# Nanobody variants against a helix-turn-helix regulator

The target was a helix-turn-helix transcriptional regulator from Desulfovibrionaceae.

Target sequence: MARNKEGKQPLCPLEYGLDIFNGKWKTRIICLLGASGTLRYKEIRDNLDGLTDAVLAATLRDMVNDRIVDRRQYNEIPPRVEYSLSEKGASAHKILRSICCWAVRYCPLPEESLPPCKKVGGCPL

Starting nanobody, numbered sequentially along the chain: QLQLVESGGGLVQAGGSMRLSCAASGNVKLFLMGWHRQAPGKQRELVAKIFDGRTAYADSVKGRFTISRDNTKNTVYLQMNSLKVEDTAVYYCAASKFFSPKTYWGQGTQVTVSS

In silico complex, binder last:
């Protein structure tokens, strides 16, 4: 049985699933791609304040390796590289939307201070 | 700092049409863009919003107003048809990053609908 990213055998499917979302930026990338469809690297970076290029590149590589994100390179000059959610990533996005919808009911922040992802309808935080 | 500049407002007779434009100083592809309006003595209200082709409208303008965008020009439009006197207001362009609660506002453009 293959070890997870932290070198541990998964104890149960829940631990596997939570590891998919592990890390500071993965949930935000899933939500951004789920709302926008297909984005280039710079478009992802410009929407994630405080994220370095090194961290974004590593995070995207991990998500591609986990089959959450699809990376496609087009033969153009210069080459165009685009990122989108895979089928697995899209299903994970639905789970995140459910978490957001649940959390909004209990979040103490007023609706006006919530980010636009909630205001566009069905898009998790 | 993102800057928004509205244009296209003015005087129009009821039943007429008008198109507002909002030019952004930077790339707004992944911003929630919107039009709000404020009539004299009233609170500012949402008119229309758009994110990546998905749109929503206030009930009072559905079927009459259309929001659209041209990402190559970083510009958002509000096409207003079948205008009514009650549409008279200052119209404001708004922009927000997807994960940020901060809203950038334009200076506003006056739309006056005469009977």
């Amino acid at each position: 049985m293959a070890r997870n990213k932290e070198g541990k055998q998964p104890l149960c499917p829940l631990e596997y699933g939570l590891d998919i979302f592990n890390g500071k930026w993965k949930t935000r990338i899933i939500c951004l791609l789920g709302a926008s469809g297909t984005l280039r690297y710079k478009e992802i970076r410009d929407n994630l304040d405080g994220l370095t290029d090194a961290v974004l590149a590593a995070t995207l590589r991990d998500m591609v390796n986990d089959r959450i994100v699809d990376r496609r390179q087009y033969n153009e000059i210069p080459p165009r590289v685009e990122y989108s959610l895979s089928e697995k990533g899209a299903s994970a996005h639905k789970i995140l939307r459910s978490i957001c919808c649940w959390a909004v009911r209990y979040c103490p922040l007023p609706e006006e201070s919530l980010p636009p992802c909630k205001k566009v309808g069905g898009c998790p935080l | 700092q993102l800057q928004l500049v509205e244009s296209g407002g003015g005087l129009v007779q009821a039943g007429g049409s008008m198109r507002l434009s909002c030019a952004a100083s930077g790339n707004v592809k992944l911003f929630l863009m919107g039009w709000h309006r404020q009539a004299p003595g009233k609170q500012r209200e949402l008119v229309a919003k758009i994110f990546d082709g998905r749109t929503a409208y206030a009930d009072s303008v559905k079927g009459r107003f259309t929001i659209s965008r041209d990402n190559t020009k970083n510009t958002v439009y509000l096409q207003m048809n079948s205008l009514k006197v009650e549409d008279t207001a200052v119209y404001y362009c708004a922009a927000s990053k997807f994960f940020s609660p901060k809203t950038y506002w334009g200076q506003g453009t006056q739309v006056t609908v005469s009977s």

Every structure and outcome described here was computed, and none has been tested by experiment.

## The CDR loops against the target's helices

The first design made two replacements in the binder, L30K in CDR1 and R54W in CDR2. Leu30 had rested against the target's Leu32, Leu39, Glu43 and Asn47, while Arg54 lay on target Ala35 and hydrogen-bonded to its backbone. Predicted binding was weaker, and the starting sequence remained the incumbent, the best design so far. The variant could not be placed reliably on the target. A charge among leucines or a lost hydrogen bond might have been responsible, but the two effects could not be separated.

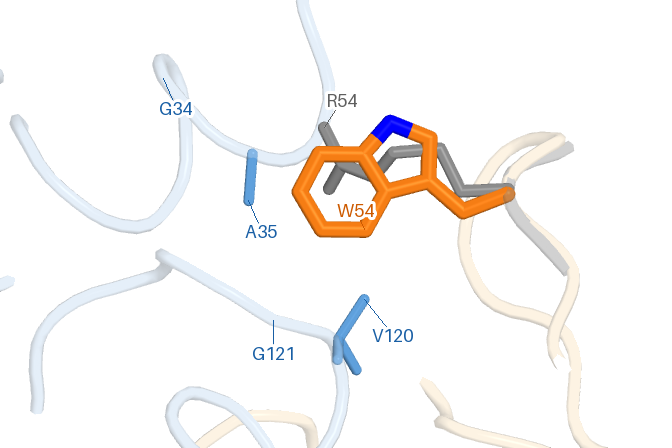
R54W laid onto the earlier design's pose, with the old side chain gray, the new one orange, and target Gly34, Ala35, Val120 and Gly121 blue. Each close-up shows one of several predicted models, with close polar atoms joined by dashes; some don't hold up in repeat predictions, and the text doesn't count them.

In CDR3, F99S replaced a phenylalanine that sat among the target's Arg28, Cys31, Leu32 and Leu48. This was predicted to destabilize the complex. No dependable arrangement of the two chains emerged, but a small, polar serine probably could not cover the largely nonpolar patch that the ring had occupied.

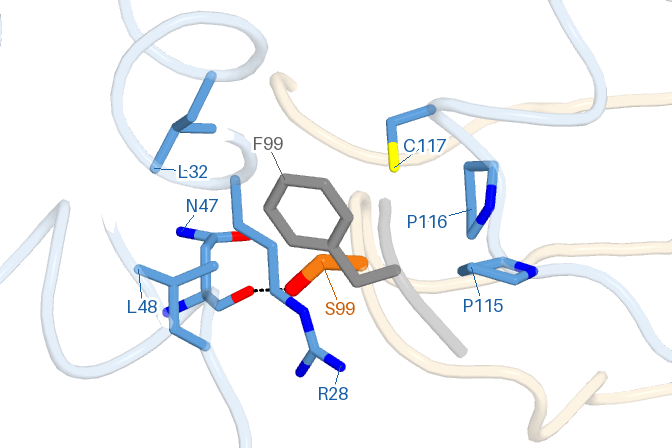
F99S with target Arg28, Leu32, Leu48 and Cys117.

K29R exchanged one basic residue for another in CDR1, where the lysine lay against target Glu43 and formed a salt bridge with it. Expected affinity was essentially unchanged, and Lys29 stayed. Arginine made the same salt bridge, which suggested that the positive charge mattered more than the shape of the group carrying it.

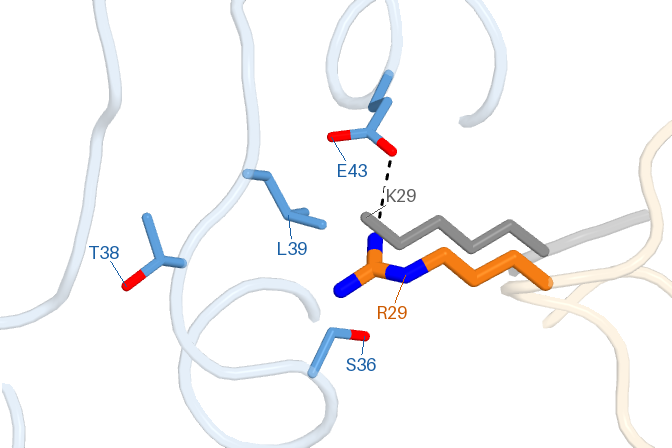
K29R beside target Ser36, Thr38, Leu39 and Glu43.

The next design carried D52L in CDR2, at an aspartate that only grazed the target's Ala35 and Ser36. The replacement was expected to enhance affinity, and this design became the incumbent. Leu52 made only faint contact with Ala35, so new packing did not explain the gain. One possibility was that a carboxylate had been costly to hold near the interface without a partner.

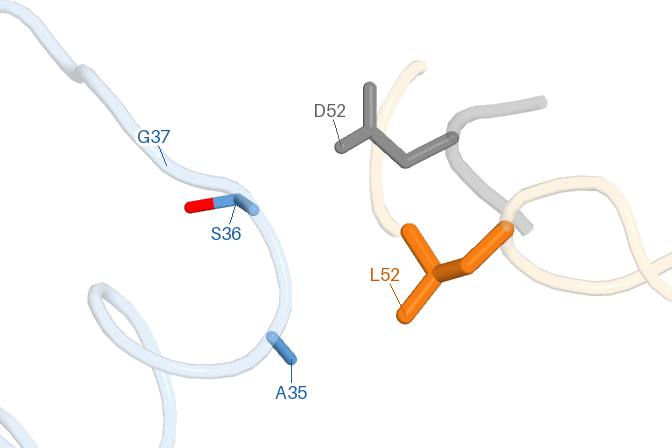
D52L near target Ala35, Ser36 and Gly37.

With Leu52 in place, K97H altered a CDR3 lysine that formed a salt bridge with target Asp49 and a hydrogen bond to the backbone of target Asp46. Predicted binding was far weaker, and the binder's placement became uncertain. Histidine is shorter than lysine and mostly uncharged at neutral pH, so it probably lacked both the reach and the charge for these interactions.

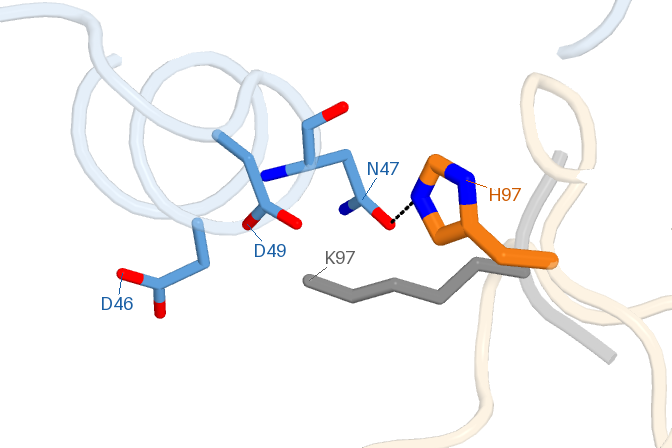
K97H with target Asp46, Asn47 and Asp49.

F31Y added a hydroxyl to a CDR1 ring that had no consistent contact with the target. The predicted stability of the complex stayed about level, and Phe31 was retained. Tyrosine found no lasting partner either, as might be expected of a conservative change outside the contact surface.

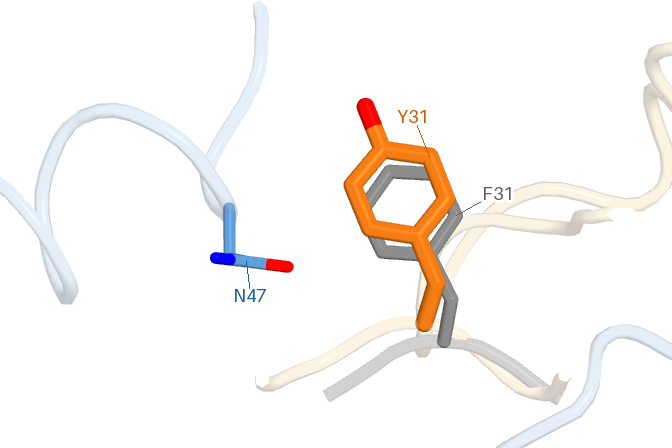
F31Y shown with target Asn47.

Two CDR3 replacements, F98V and P101W, came together. Phe98 had leaned on the target's Leu32, Ala35 and Cys117, sharing a backbone-to-backbone hydrogen bond with the last, and Pro101 had rested on target Ser113. The pair made little difference to expected affinity and was not carried forward. Val98 met target Leu125 instead, while Trp101 brushed target Leu109 and Ser113. Both replacements might have been neutral, or a gain from one might have offset a loss from the other.

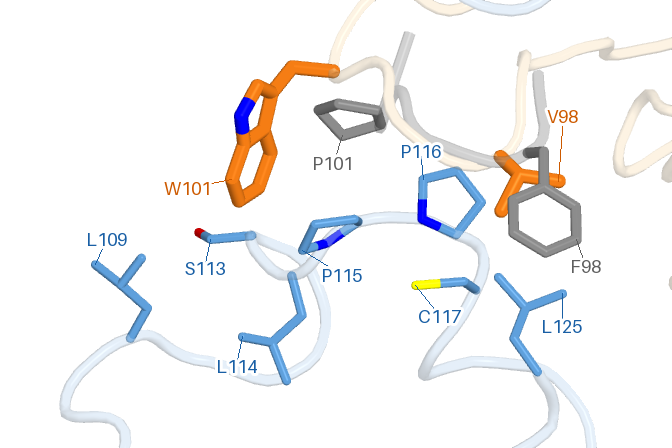
F98V and P101W with target Leu109, Ser113, Cys117 and Leu125.

L30H put histidine into CDR1, where the incumbent's leucine touched target Leu39 and Asn47. The design was expected to reduce affinity. It gave no trustworthy geometry to inspect, although a flat, polar ring plausibly made a poorer partner for Leu39 than an aliphatic side chain did. That reading also fitted the earlier design containing Lys30.

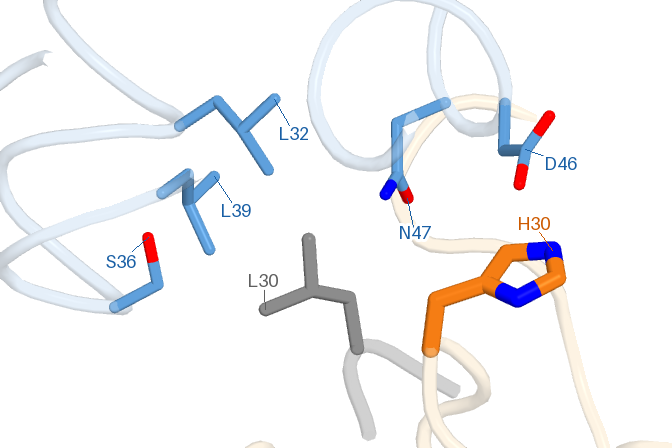
L30H among target Leu32, Ser36, Leu39, Asp46 and Asn47.

F99P replaced the CDR3 ring that, in the incumbent, contacted the target's Arg28, Cys31, Leu32, Leu48 and Cys117. It was predicted to destabilize the complex severely, and no clear binding mode was found. Like serine, proline gave up the aromatic surface. It also restricts the backbone and lacks an amide hydrogen, so it may have distorted the loop that presented the binder's Lys97 and Phe98.

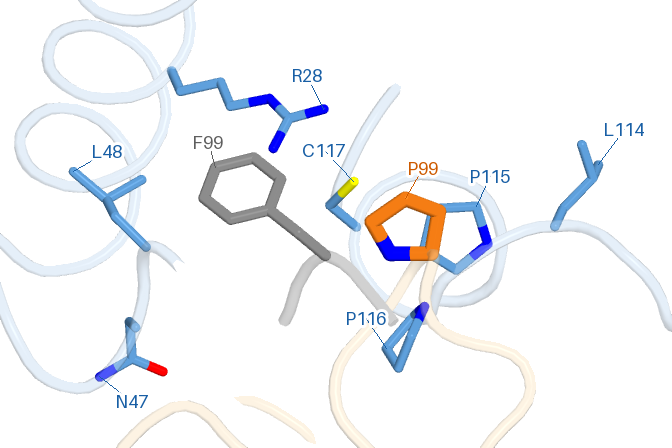
F99P laid onto the earlier design's pose, with target Arg28, Asn47, Leu48 and Cys117.

## Around target Ser36, Leu39 and Glu43

L52R placed a long, basic side chain in CDR2, where leucine had only skimmed target Ala35. Predicted binding was comparable, so the incumbent kept Leu52. Arginine lay against target Ser36 and hydrogen-bonded to its backbone, showing that an added contact need not improve a design. Since two such different residues fared alike, the earlier gain at this position probably came from removing aspartate.

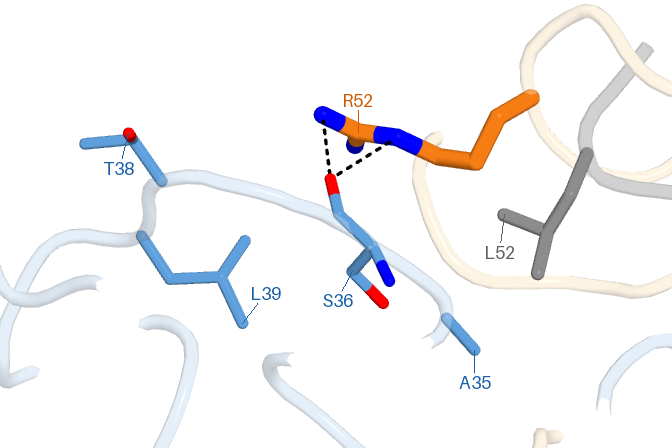
L52R beside target Ala35, Ser36, Thr38 and Leu39.

Another design combined L30Y in CDR1 with S100I in CDR3. Leu30 had been seated on target Leu39 and Asn47, and Ser100 had lightly touched target Pro115 and Pro116. Together the replacements were expected to reduce affinity sharply. The modelled complex was too uncertain to assign new contacts. Both changes added bulk, and this design alone could not show how much each contributed.

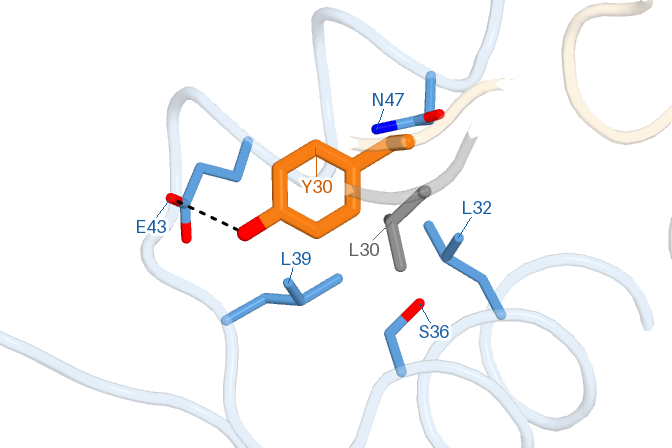
L30Y from the paired design, with target Leu32, Leu39, Glu43 and Asn47.

L30Y was then made alone, again removing the leucine next to target Leu39 and Asn47. Predicted binding was weaker than the incumbent's, though the loss was smaller than with the pair, implying that S100I had added a cost in that setting. Tyrosine's contacts could not be resolved. With the lysine and histidine designs, the result pointed to a site suited to a moderately sized aliphatic residue.

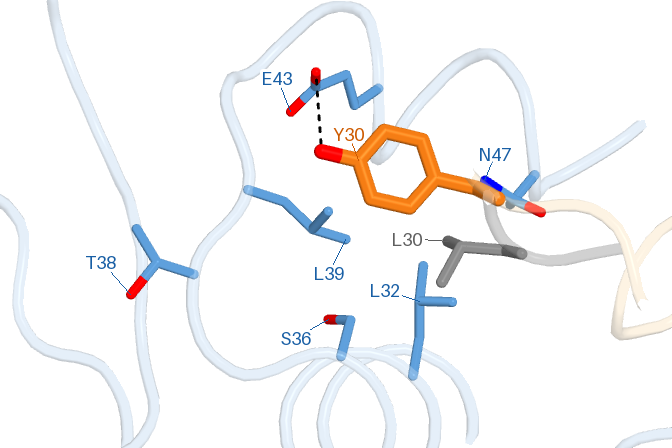
L30Y alone, with target Leu32, Thr38, Leu39, Glu43 and Asn47.

One position along CDR1, K29W replaced the lysine that paired with target Glu43. Tryptophan was predicted to destabilize the complex, and the binder had no well-defined position. A neutral indole cannot form a salt bridge, whereas the tolerated arginine had kept one, so lost charge was a likely cause. The ring's bulk may also have contributed.

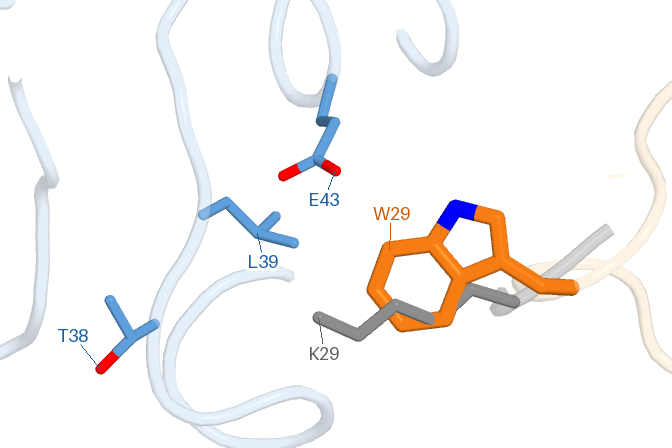
K29W near target Thr38, Leu39 and Glu43.

## The target's C-terminal segment

F98L changed the CDR3 phenylalanine that contacted target Leu32, Ala35 and Cys117 and shared a main-chain hydrogen bond with that cysteine. This was predicted to stabilize the complex, and the design, carrying Leu52 and Leu98, became the incumbent. Leu98 preserved the hydrogen bond and nestled against target Cys117 and Val120, while the binder's Lys97 gained packing against target Asp49. The smaller, still hydrophobic side chain may have let the loop settle more closely.

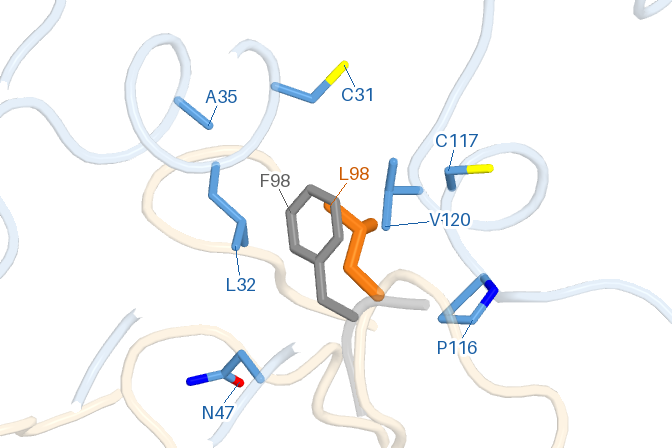
F98L among target Leu32, Ala35, Cys117 and Val120.

At the same position, L98R replaced the leucine that lay on target Cys117 and Val120. Expected affinity fell, and Leu98 stayed. Arginine touched target Cys31 and Cys117 and hydrogen-bonded to the Cys31 backbone, but the main-chain bond to Cys117 and the Val120 contact were gone. The new bond probably did not repay those losses and the cost of bringing a charge into nonpolar surroundings.

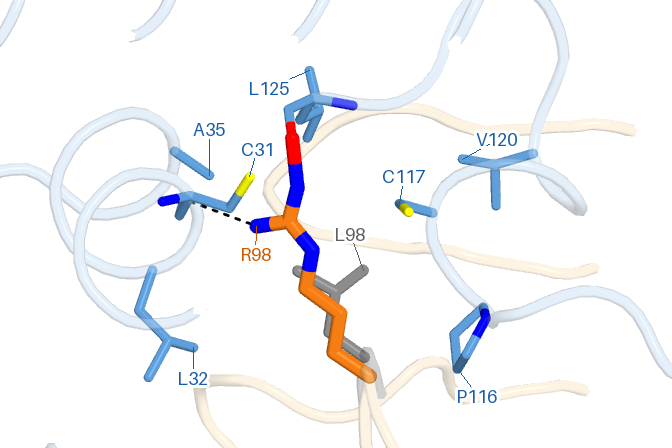
L98R with target Cys31, Leu32, Cys117 and Val120.

S96R and L98I were made together in CDR3. Ser96 had made only glancing contact with target Pro116, while Leu98 had its backbone bond to Cys117 and its packing against Cys117 and Val120. Predicted binding was far stronger, and this design took over as the incumbent.

The binder shifted on the target. Arg96 hydrogen-bonded to the backbone of target Ser113, and Ile98 lay against target Pro115 and Leu125. The binder's Leu32 and Phe51 left target Val120, with Leu32 now meeting Pro115. Framework Leu46 reached target Glu112, and binder Lys49 bonded to the backbone of target Glu111. The gain plausibly came from this broad refitting against the C-terminal segment, but neither replacement was tested alone, so neither could take the credit.

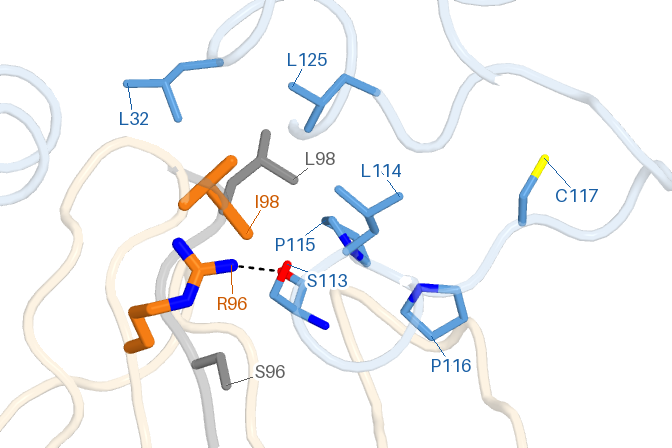
S96R and L98I with target Ser113, Pro115, Pro116, Cys117 and Leu125.

In CDR2, K49F replaced a lysine that donated hydrogen bonds to the backbones of target Glu111 and Leu114 and rested on target Pro116. The replacement was expected to reduce affinity and was not kept. Phe49 contacted target Leu114, Pro115, Pro116 and Pro124. Elsewhere, binder Arg54 moved its packing from Pro116 to Pro124 and Arg96 gained a bond to the Leu114 backbone, but binder Leu46 and Phe51 lost their contacts with Glu112 and Pro115, respectively. The ring's packing apparently did not make up for the lysine's hydrogen bonds and the disturbed contacts nearby.

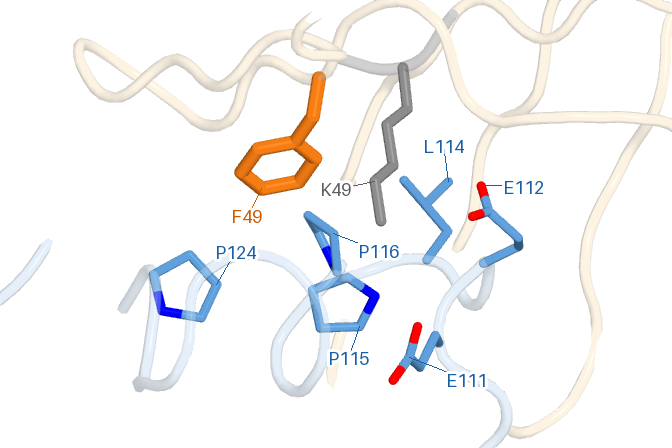
K49F with target Glu111, Leu114, Pro115, Pro116 and Pro124.

## The interface as a whole

The best design overall carried D52L, S96R and F98I relative to the start, and its predicted binding was far stronger.

Its sequence was: QLQLVESGGGLVQAGGSMRLSCAASGNVKLFLMGWHRQAPGKQRELVAKIFLGRTAYADSVKGRFTISRDNTKNTVYLQMNSLKVEDTAVYYCAARKIFSPKTYWGQGTQVTVSS

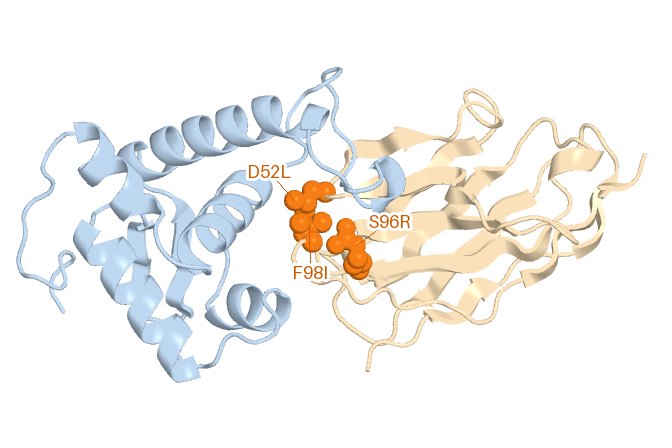
The whole final complex, with the target pale blue, the binder pale orange and the side chains that differ from the start as orange spheres.

The predictions favored a binder that held both the target's helices and its C-terminal segment. On the helical side, they called for a large hydrophobic ring at binder position 99, against target Arg28, Leu32 and Leu48, and for leucine at position 30, against target Leu39 and Asn47. Positive charges accompanied this packing: Lys97 for target Asp49, and lysine or arginine at position 29 for target Glu43. Position 52 accepted leucine or arginine in preference to aspartate.

Along the C-terminal segment, the predictions favored an aliphatic residue at binder position 98 and long hydrogen-bond donors facing the target's backbone, namely Lys49 and, in combination with Ile98, Arg96. They disfavored polar or aromatic residues at position 30, serine or proline at 99, arginine at 98 and probably isoleucine at 100, as well as trading the lysine at 29, 49 or 97 for a ring.